# Redesigning a nanobody against a histidine triad protein

The starting nanobody sat against a bacterial histidine triad (HIT) protein using both its framework and its three CDR loops. All structures and changes in binding described here were computed, and none was measured in a laboratory. Residues are numbered sequentially along each chain.

Target sequence: MAKYEPTTKDNKCVFCEIVKGNIPAPIFWESDTHMCFLAIDPNTEGFSVVISKEHFDSDPLSLPDEDLGKLIIASKKAAKVLENYFKDVGRVGFIIEGMGINHIHTKLFPMHGTGHLKGGKWEQLLFSHKEDIWIEKYDGYIISAGSKMADLEKLKDLALKLKNSQK

Starting nanobody: QVQLQESGGGLVQAGGSLRLSCAASGTISSIYMMGWYRQAPGKEREFVATIVNGSFTNYADSVKGRFTISRDNAKNTVYLQMNSLKPEDTAVYYCAVVLKGDRGRFYWGQGTQVTVSS

Backbone model:
Amino acid sequence: MAKYEPTTKDNKCVFCEIVKGNIPAPIFWESDTHMCFLAIDPNTEGFSVVISKEHFDSDPLSLPDEDLGKLIIASKKAAKVLENYFKDVGRVGFIIEGMGINHIHTKLFPMHGTGHLKGGKWEQLLFSHKEDIWIEKYDGYIISAGSKMADLEKLKDLALKLKNSQK
Amino acid sequence: QVQLQESGGGLVQAGGSLRLSCAASGTISSIYMMGWYRQAPGKEREFVATIVNGSFTNYADSVKGRFTISRDNAKNTVYLQMNSLKPEDTAVYYCAVVLKGDRGRFYWGQGTQVTVSS
């Protein structure tokens, strides 16, 4: 019976195996320190992952500042390839959440239908078919769409608590 | 939960052939990758061959041209045809599976011994 052993010396990181060339991936951008490949389960055409070639854990808040900066710059370079190739893409979304594979990565989302933004036109409206959704506890994907307006006094109270929680 | 059962190992003389099988069962959503790794005594587990769903294959340099990986999608079974075996191929061979959406976790079988005598 198969056993899951995700963090021992005998286990492998899927992204490290891709960097070594042991697992093939559809790589379209690469530098000395990073690579970008198309995801095999995309939610939009061109959905991609930028990874460091060196293994760092996936939590961006634990990544040294310099390495986080390098990841963001690599992500920008790879995203420009997507933006230049897809004429209907004027924005590429970046998400770094670290909930999947334990190897630092940026998810790139070419936002099809936004090509007008390259021409300076801002009149096209983008709509969600779903009602605004409040996330009480995350069990999955980040949703960036807003929800109902909050009570401003509660926001002021929370902001004060957050300020006071800092030294 | 994924169960992996390897079979087909054994003792063979150098120059001979063996075919390994690994059947995946249990709660199987979408399989991203099936593959083979091996571990000789005192060494780290090393890559042998992979097949990524969609028929992309890759091989370690040491086995290229001698080993062939294939997959029966209907049975969720991966095979490793090993030809022209050499004593340095002696190892425990482990089946590996990675599922889509399961955080890139590797699932391993219990291993099957391959011994190549000179």

The binder's framework residues Y37, R45 and W108 gathered around target K12, with Y37 also hydrogen bonding to target E17. CDR2 lay along the target's G21–P24 loop, while Y32 in CDR1 rested on target I23 and I40. CDR3 reached target Y4, V14, D41 and G100.

Each variant was built on the best design so far, called the parent sequence, and compared with it. All edits refer to binder residues.

## The CDR2 and CDR3 contacts

The first variant was T50Y/V52F. T50 had hydrogen bonded to the backbone of target N22, and V52 had rested on target P24. The variant scored far below the parent sequence. No reliable pose emerged, perhaps because there was too little room for two aromatic rings against this loop.

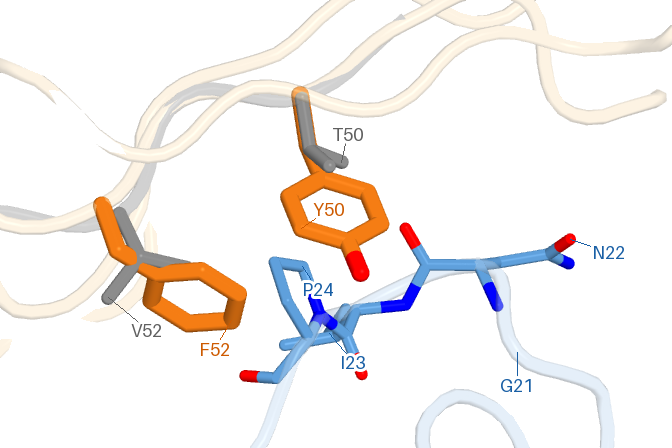
T50Y/V52F laid onto the parent's pose beside target G21–P24, with old side chains gray, new ones orange and target residues blue. In every panel, a dashed line is a polar contact in that particular model; the text goes by what most predictions agree on, which may be fewer bonds.

V98W/G104F enlarged a valine lying against target V14 and a glycine that only grazed target V14 and I101. The pair was predicted to be highly damaging. Again the complex could not be modelled with confidence, and crowding near V14 was a plausible cause.

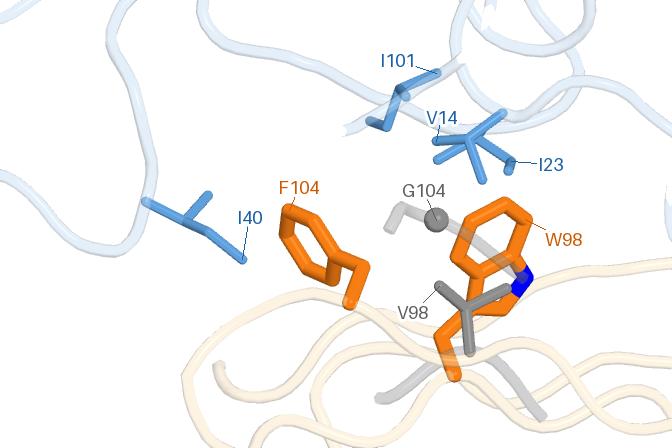
V98W/G104F laid onto the parent's pose near target V14, I23, I40 and I101.

R105S shortened an arginine that had both leaned on and hydrogen bonded to target Y4. The modelled interaction got stronger, and this variant became the parent sequence. Serine made no steady contact, but the pose shifted: binder V52 and F56 reached target L152, and Y32 gained a hydrogen bond to the backbone of target P24, although N58 left that proline. Giving up the arginine's contact may have let the nanobody settle better elsewhere.

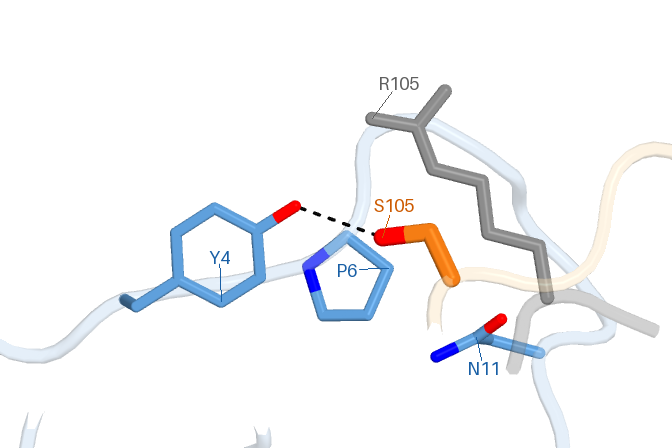
R105S near target Y4, P6 and N11.

## The hydrophobic surface from I40 to L152

In Y32D/F56Y, the tyrosine being replaced had touched target I23, I40 and M149 and the P24 backbone, while F56 had lain against target L152, E153 and K156. The combination was computed to be very unfavorable. D32 kept I40 and M149 but brought a negative charge close to target D41, and Y56 left the L152 helix for P24. Repulsion and lost packing could both have contributed.

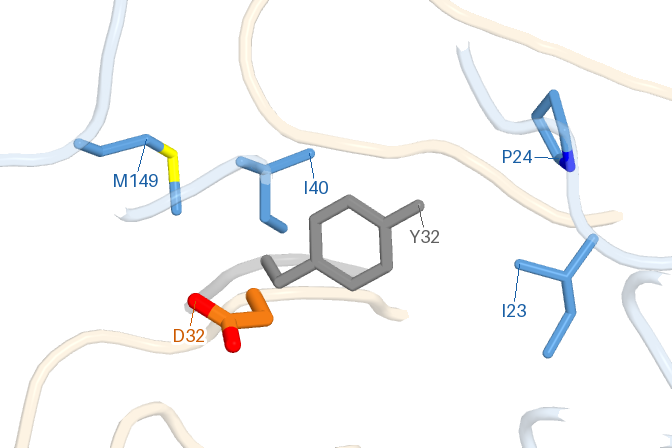
Y32D beside target I23, P24, I40 and M149.

Y32I/R103M replaced the same tyrosine along with an arginine that only brushed target Y4, G100 and I101. It scored below the parent sequence. M103 packed against target G100 and Y141, but I32 retained only I40, suggesting that the methionine's gains did not make up for the missing ring.

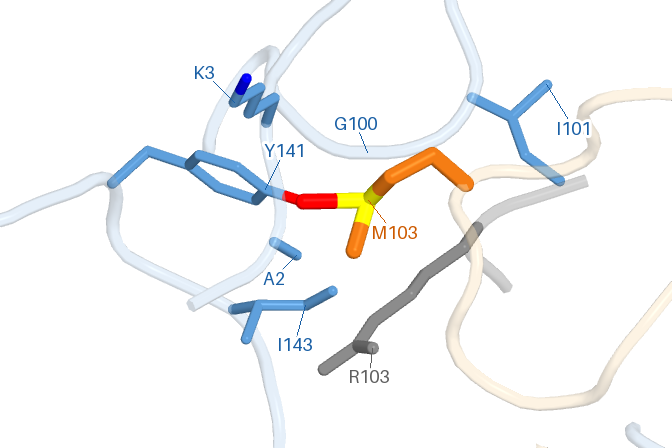
R103M among target residues including G100, I101 and Y141.

N53R altered an asparagine nestled against target M149 and L152. The edit was predicted to be harmful. Arginine turned to target I40, packing against it and hydrogen bonding to its backbone. In the shifted pose, binder K100 gained a salt bridge with target D41 but lost M149, and Y32 lost its bond to P24. The new polar contacts apparently did not repay leaving the hydrophobic patch.

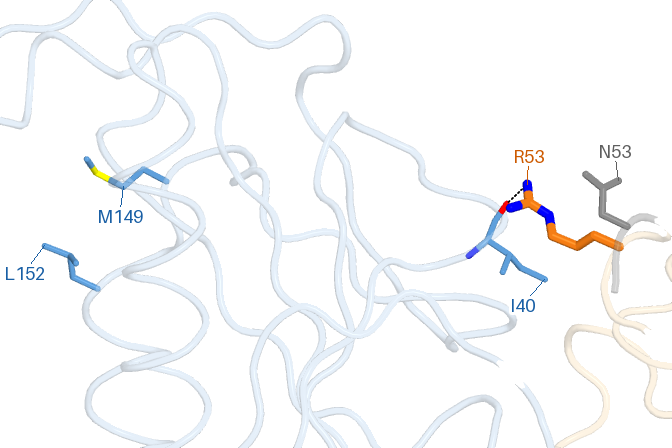
N53R near target I40, M149 and L152.

F56W/V98I enlarged the ring on the target's L152 helix and the valine that now scarcely reached target V14. Together the edits were predicted to be advantageous, and both were carried forward. W56 spanned target P24, A25, P26, L152 and K156, while I98 packed against V14. The broad indole probably helped by bridging loop and helix, though I98 may have shared the credit.

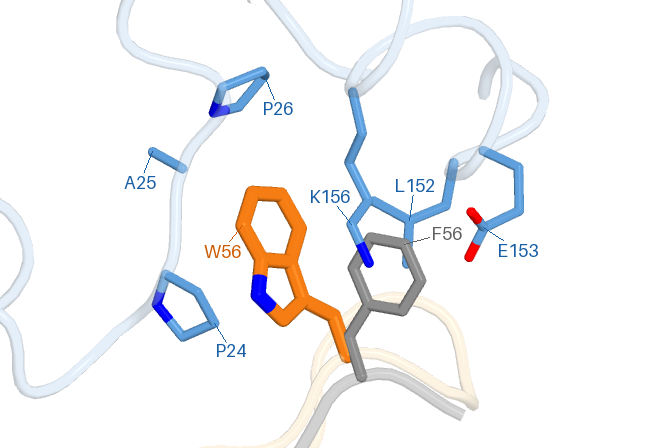
F56W between the target's P24–P26 loop and L152, E153 and K156.

W56F/R103V restored phenylalanine at that bridging position and shortened an arginine now resting on target G100. The modelled interaction got weaker. F56 held the helix but not the P24–P26 loop, and V103 only grazed target I101. This fitted a role for the larger ring without isolating it.

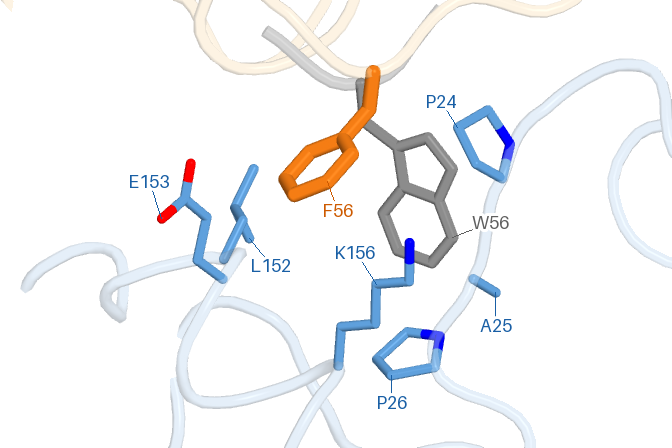
W56F beside target P24–P26, L152, E153 and K156.

## Around G21, D41 and V14

N58Y/K100H changed an asparagine hydrogen bonded to the backbone of target G21, and a lysine that touched target D41, K148 and M149 and bonded to the S147 backbone. The pair was predicted to be harmless but no improvement, so the parent sequence stayed. Y58 spread along target G21–P24, and H100 kept the lysine's contacts while adding a bond to the M149 backbone. Packing may simply have substituted for the lost bond to G21.

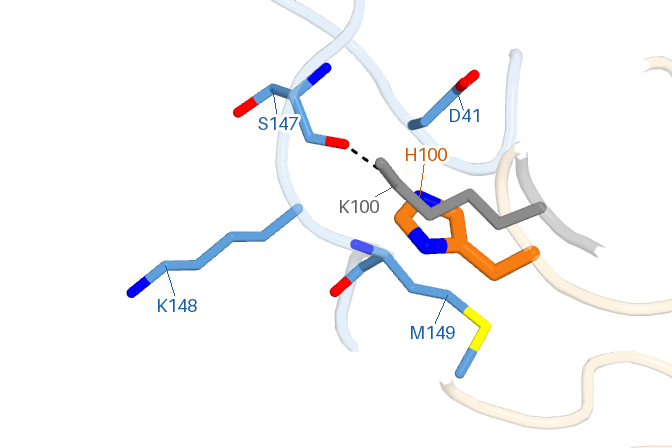
K100H near target D41, S147, K148 and M149.

N58F/G104W replaced the same asparagine and the glycine skirting target V14 and I101. This variant scored far below the parent sequence. F58 touched only target P24, and W104 pressed against target V14, I40 and I101. The pose moved, costing binder Y32, W56 and K100 a contact each. Because Y58 had been accommodated, bulk at 104 was the likelier culprit.

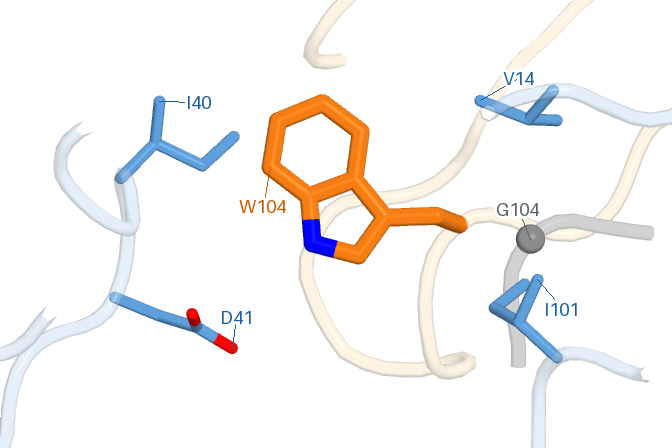
G104W among target V14, I40, D41 and I101.

S30R/F106M changed a serine on target M149 and a phenylalanine covering target K12 and V14. The result was computed to be strongly unfavorable. R30 found no steady partner, M106 kept only V14, and binder R103 came near the like charge of target K107. Packing had thinned at two separate sites, and either loss could have mattered.

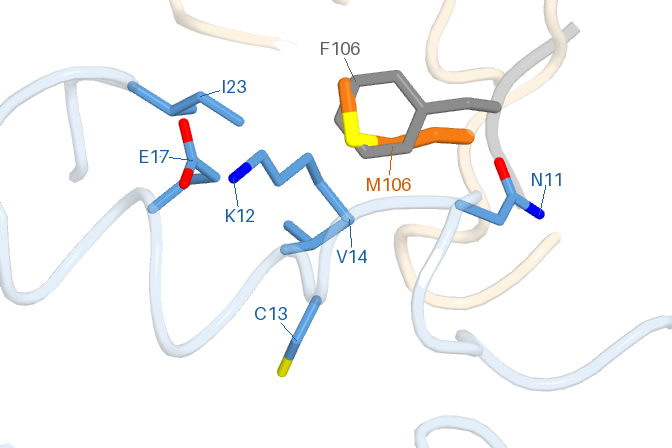
F106M near target residues including K12, V14 and E17.

## The flanks of M149 and L152

Y32F/W56F removed the hydroxyl from the tyrosine on target I23 and I40 and shrank the tryptophan bridging loop and helix. The modelled interaction got much weaker. In a shifted pose, F32 kept only I40, F56 hardly reached target P24, and binder N53 lost target L152, although R45 gained a salt bridge with target D10. The two rings may have jointly steadied the nanobody's orientation.

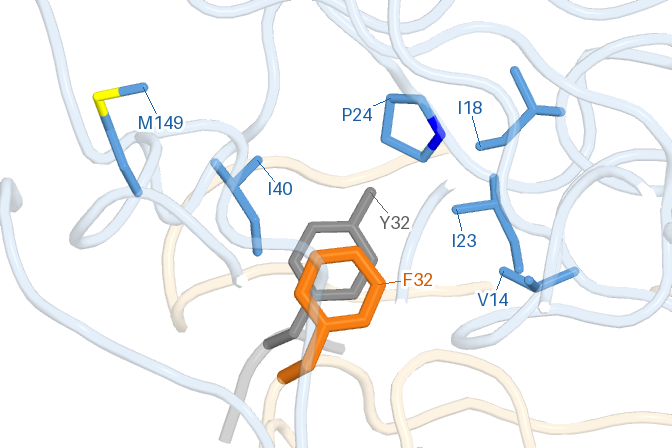
Y32F near target residues including I23, P24 and I40.

S30L/N53L replaced two polar residues: S30 on target M149, and N53, which touched target L152 and bonded to the A150 backbone. The pair was predicted to be helpful and entered the parent sequence. Both leucines packed against M149, and L53 also held L152. Binder N58 took over from T50 in bonding to the target's N22 backbone, while Y32 lost I23. Covering nonpolar target side chains with nonpolar partners probably outweighed these losses.

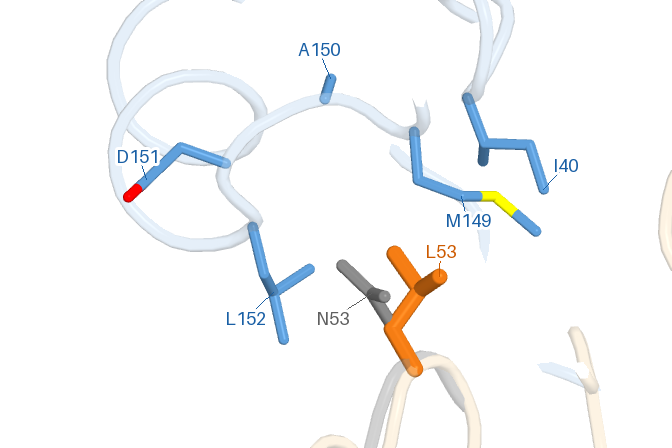
N53L beside target I40, M149, A150 and L152.

W56D/L99P exchanged the bridging tryptophan for an acid and placed proline where leucine had made no steady contact. It was predicted to be severely damaging. The pose shifted, and D56 formed a salt bridge with target K156 but abandoned P24–P26 and L152. One charge pair seemed a poor substitute for that surface, though proline may also have distorted CDR3.

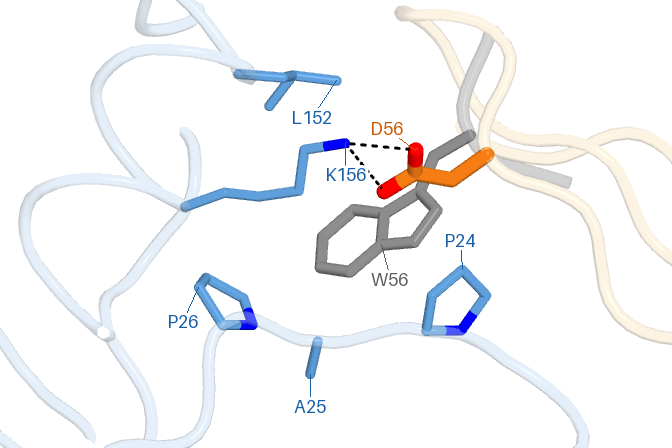
W56D near target P24–P26, L152 and K156.

L53I moved the branch point of the side chain lying on target M149 and L152. It was predicted to be tolerated, scoring about level with the parent sequence, which was retained. I53 kept L152 and traded M149 for target I40, suggesting that either aliphatic shape suited the site.

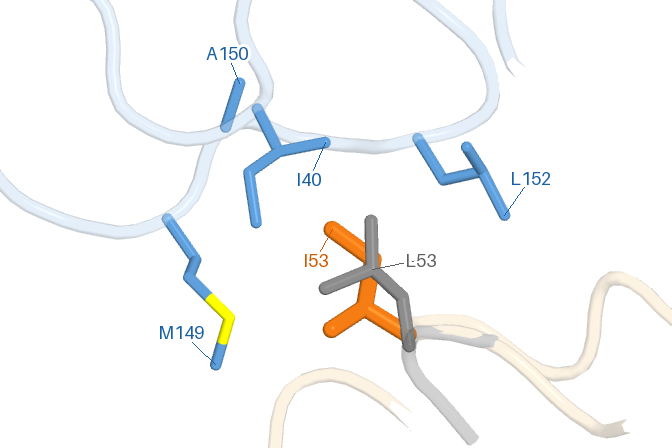
L53I among target I40, M149, A150 and L152.

## What the target wants from a binder

The best design carried S30L/N53L/F56W/V98I/R105S. It scored far above the starting nanobody, and its interface was predicted with confidence.

Final nanobody: QVQLQESGGGLVQAGGSLRLSCAASGTISLIYMMGWYRQAPGKEREFVATIVLGSWTNYADSVKGRFTISRDNAKNTVYLQMNSLKPEDTAVYYCAVILKGDRGSFYWGQGTQVTVSS

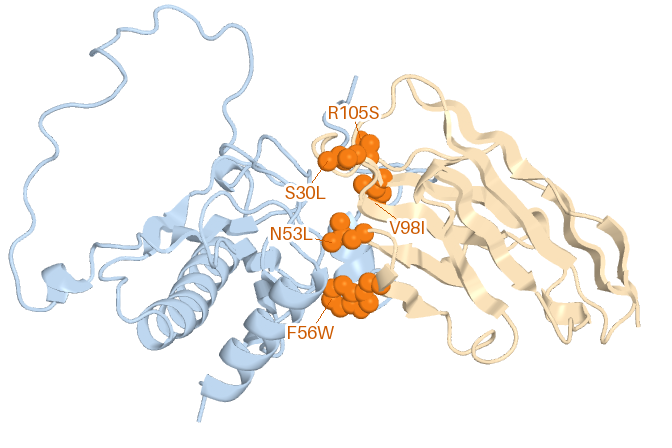
The final complex, with the target pale blue, the binder pale orange and side chains that differ from the start as orange spheres.

The predictions favored hydrophobic coverage of target M149 and L152, with leucine at binder position 30, leucine or isoleucine at 53, and tryptophan at 56 reaching across to the target's P24–P26 loop. They also favored keeping Y32 on target I40, I98 and F106 on target V14, and a small serine at 105. The framework contacts around target K12 and E17 persisted but were never edited. Positions 58 and 100 accepted tyrosine and histidine together.

The predictions argued against bulky rings at 50 and 52 together, or at 104, and against charge at 30, 32, 53 or 56. Apart from R105S and the edits at 53, these lessons rested on paired edits. Overall, they favored close nonpolar packing over new salt bridges gained at its expense.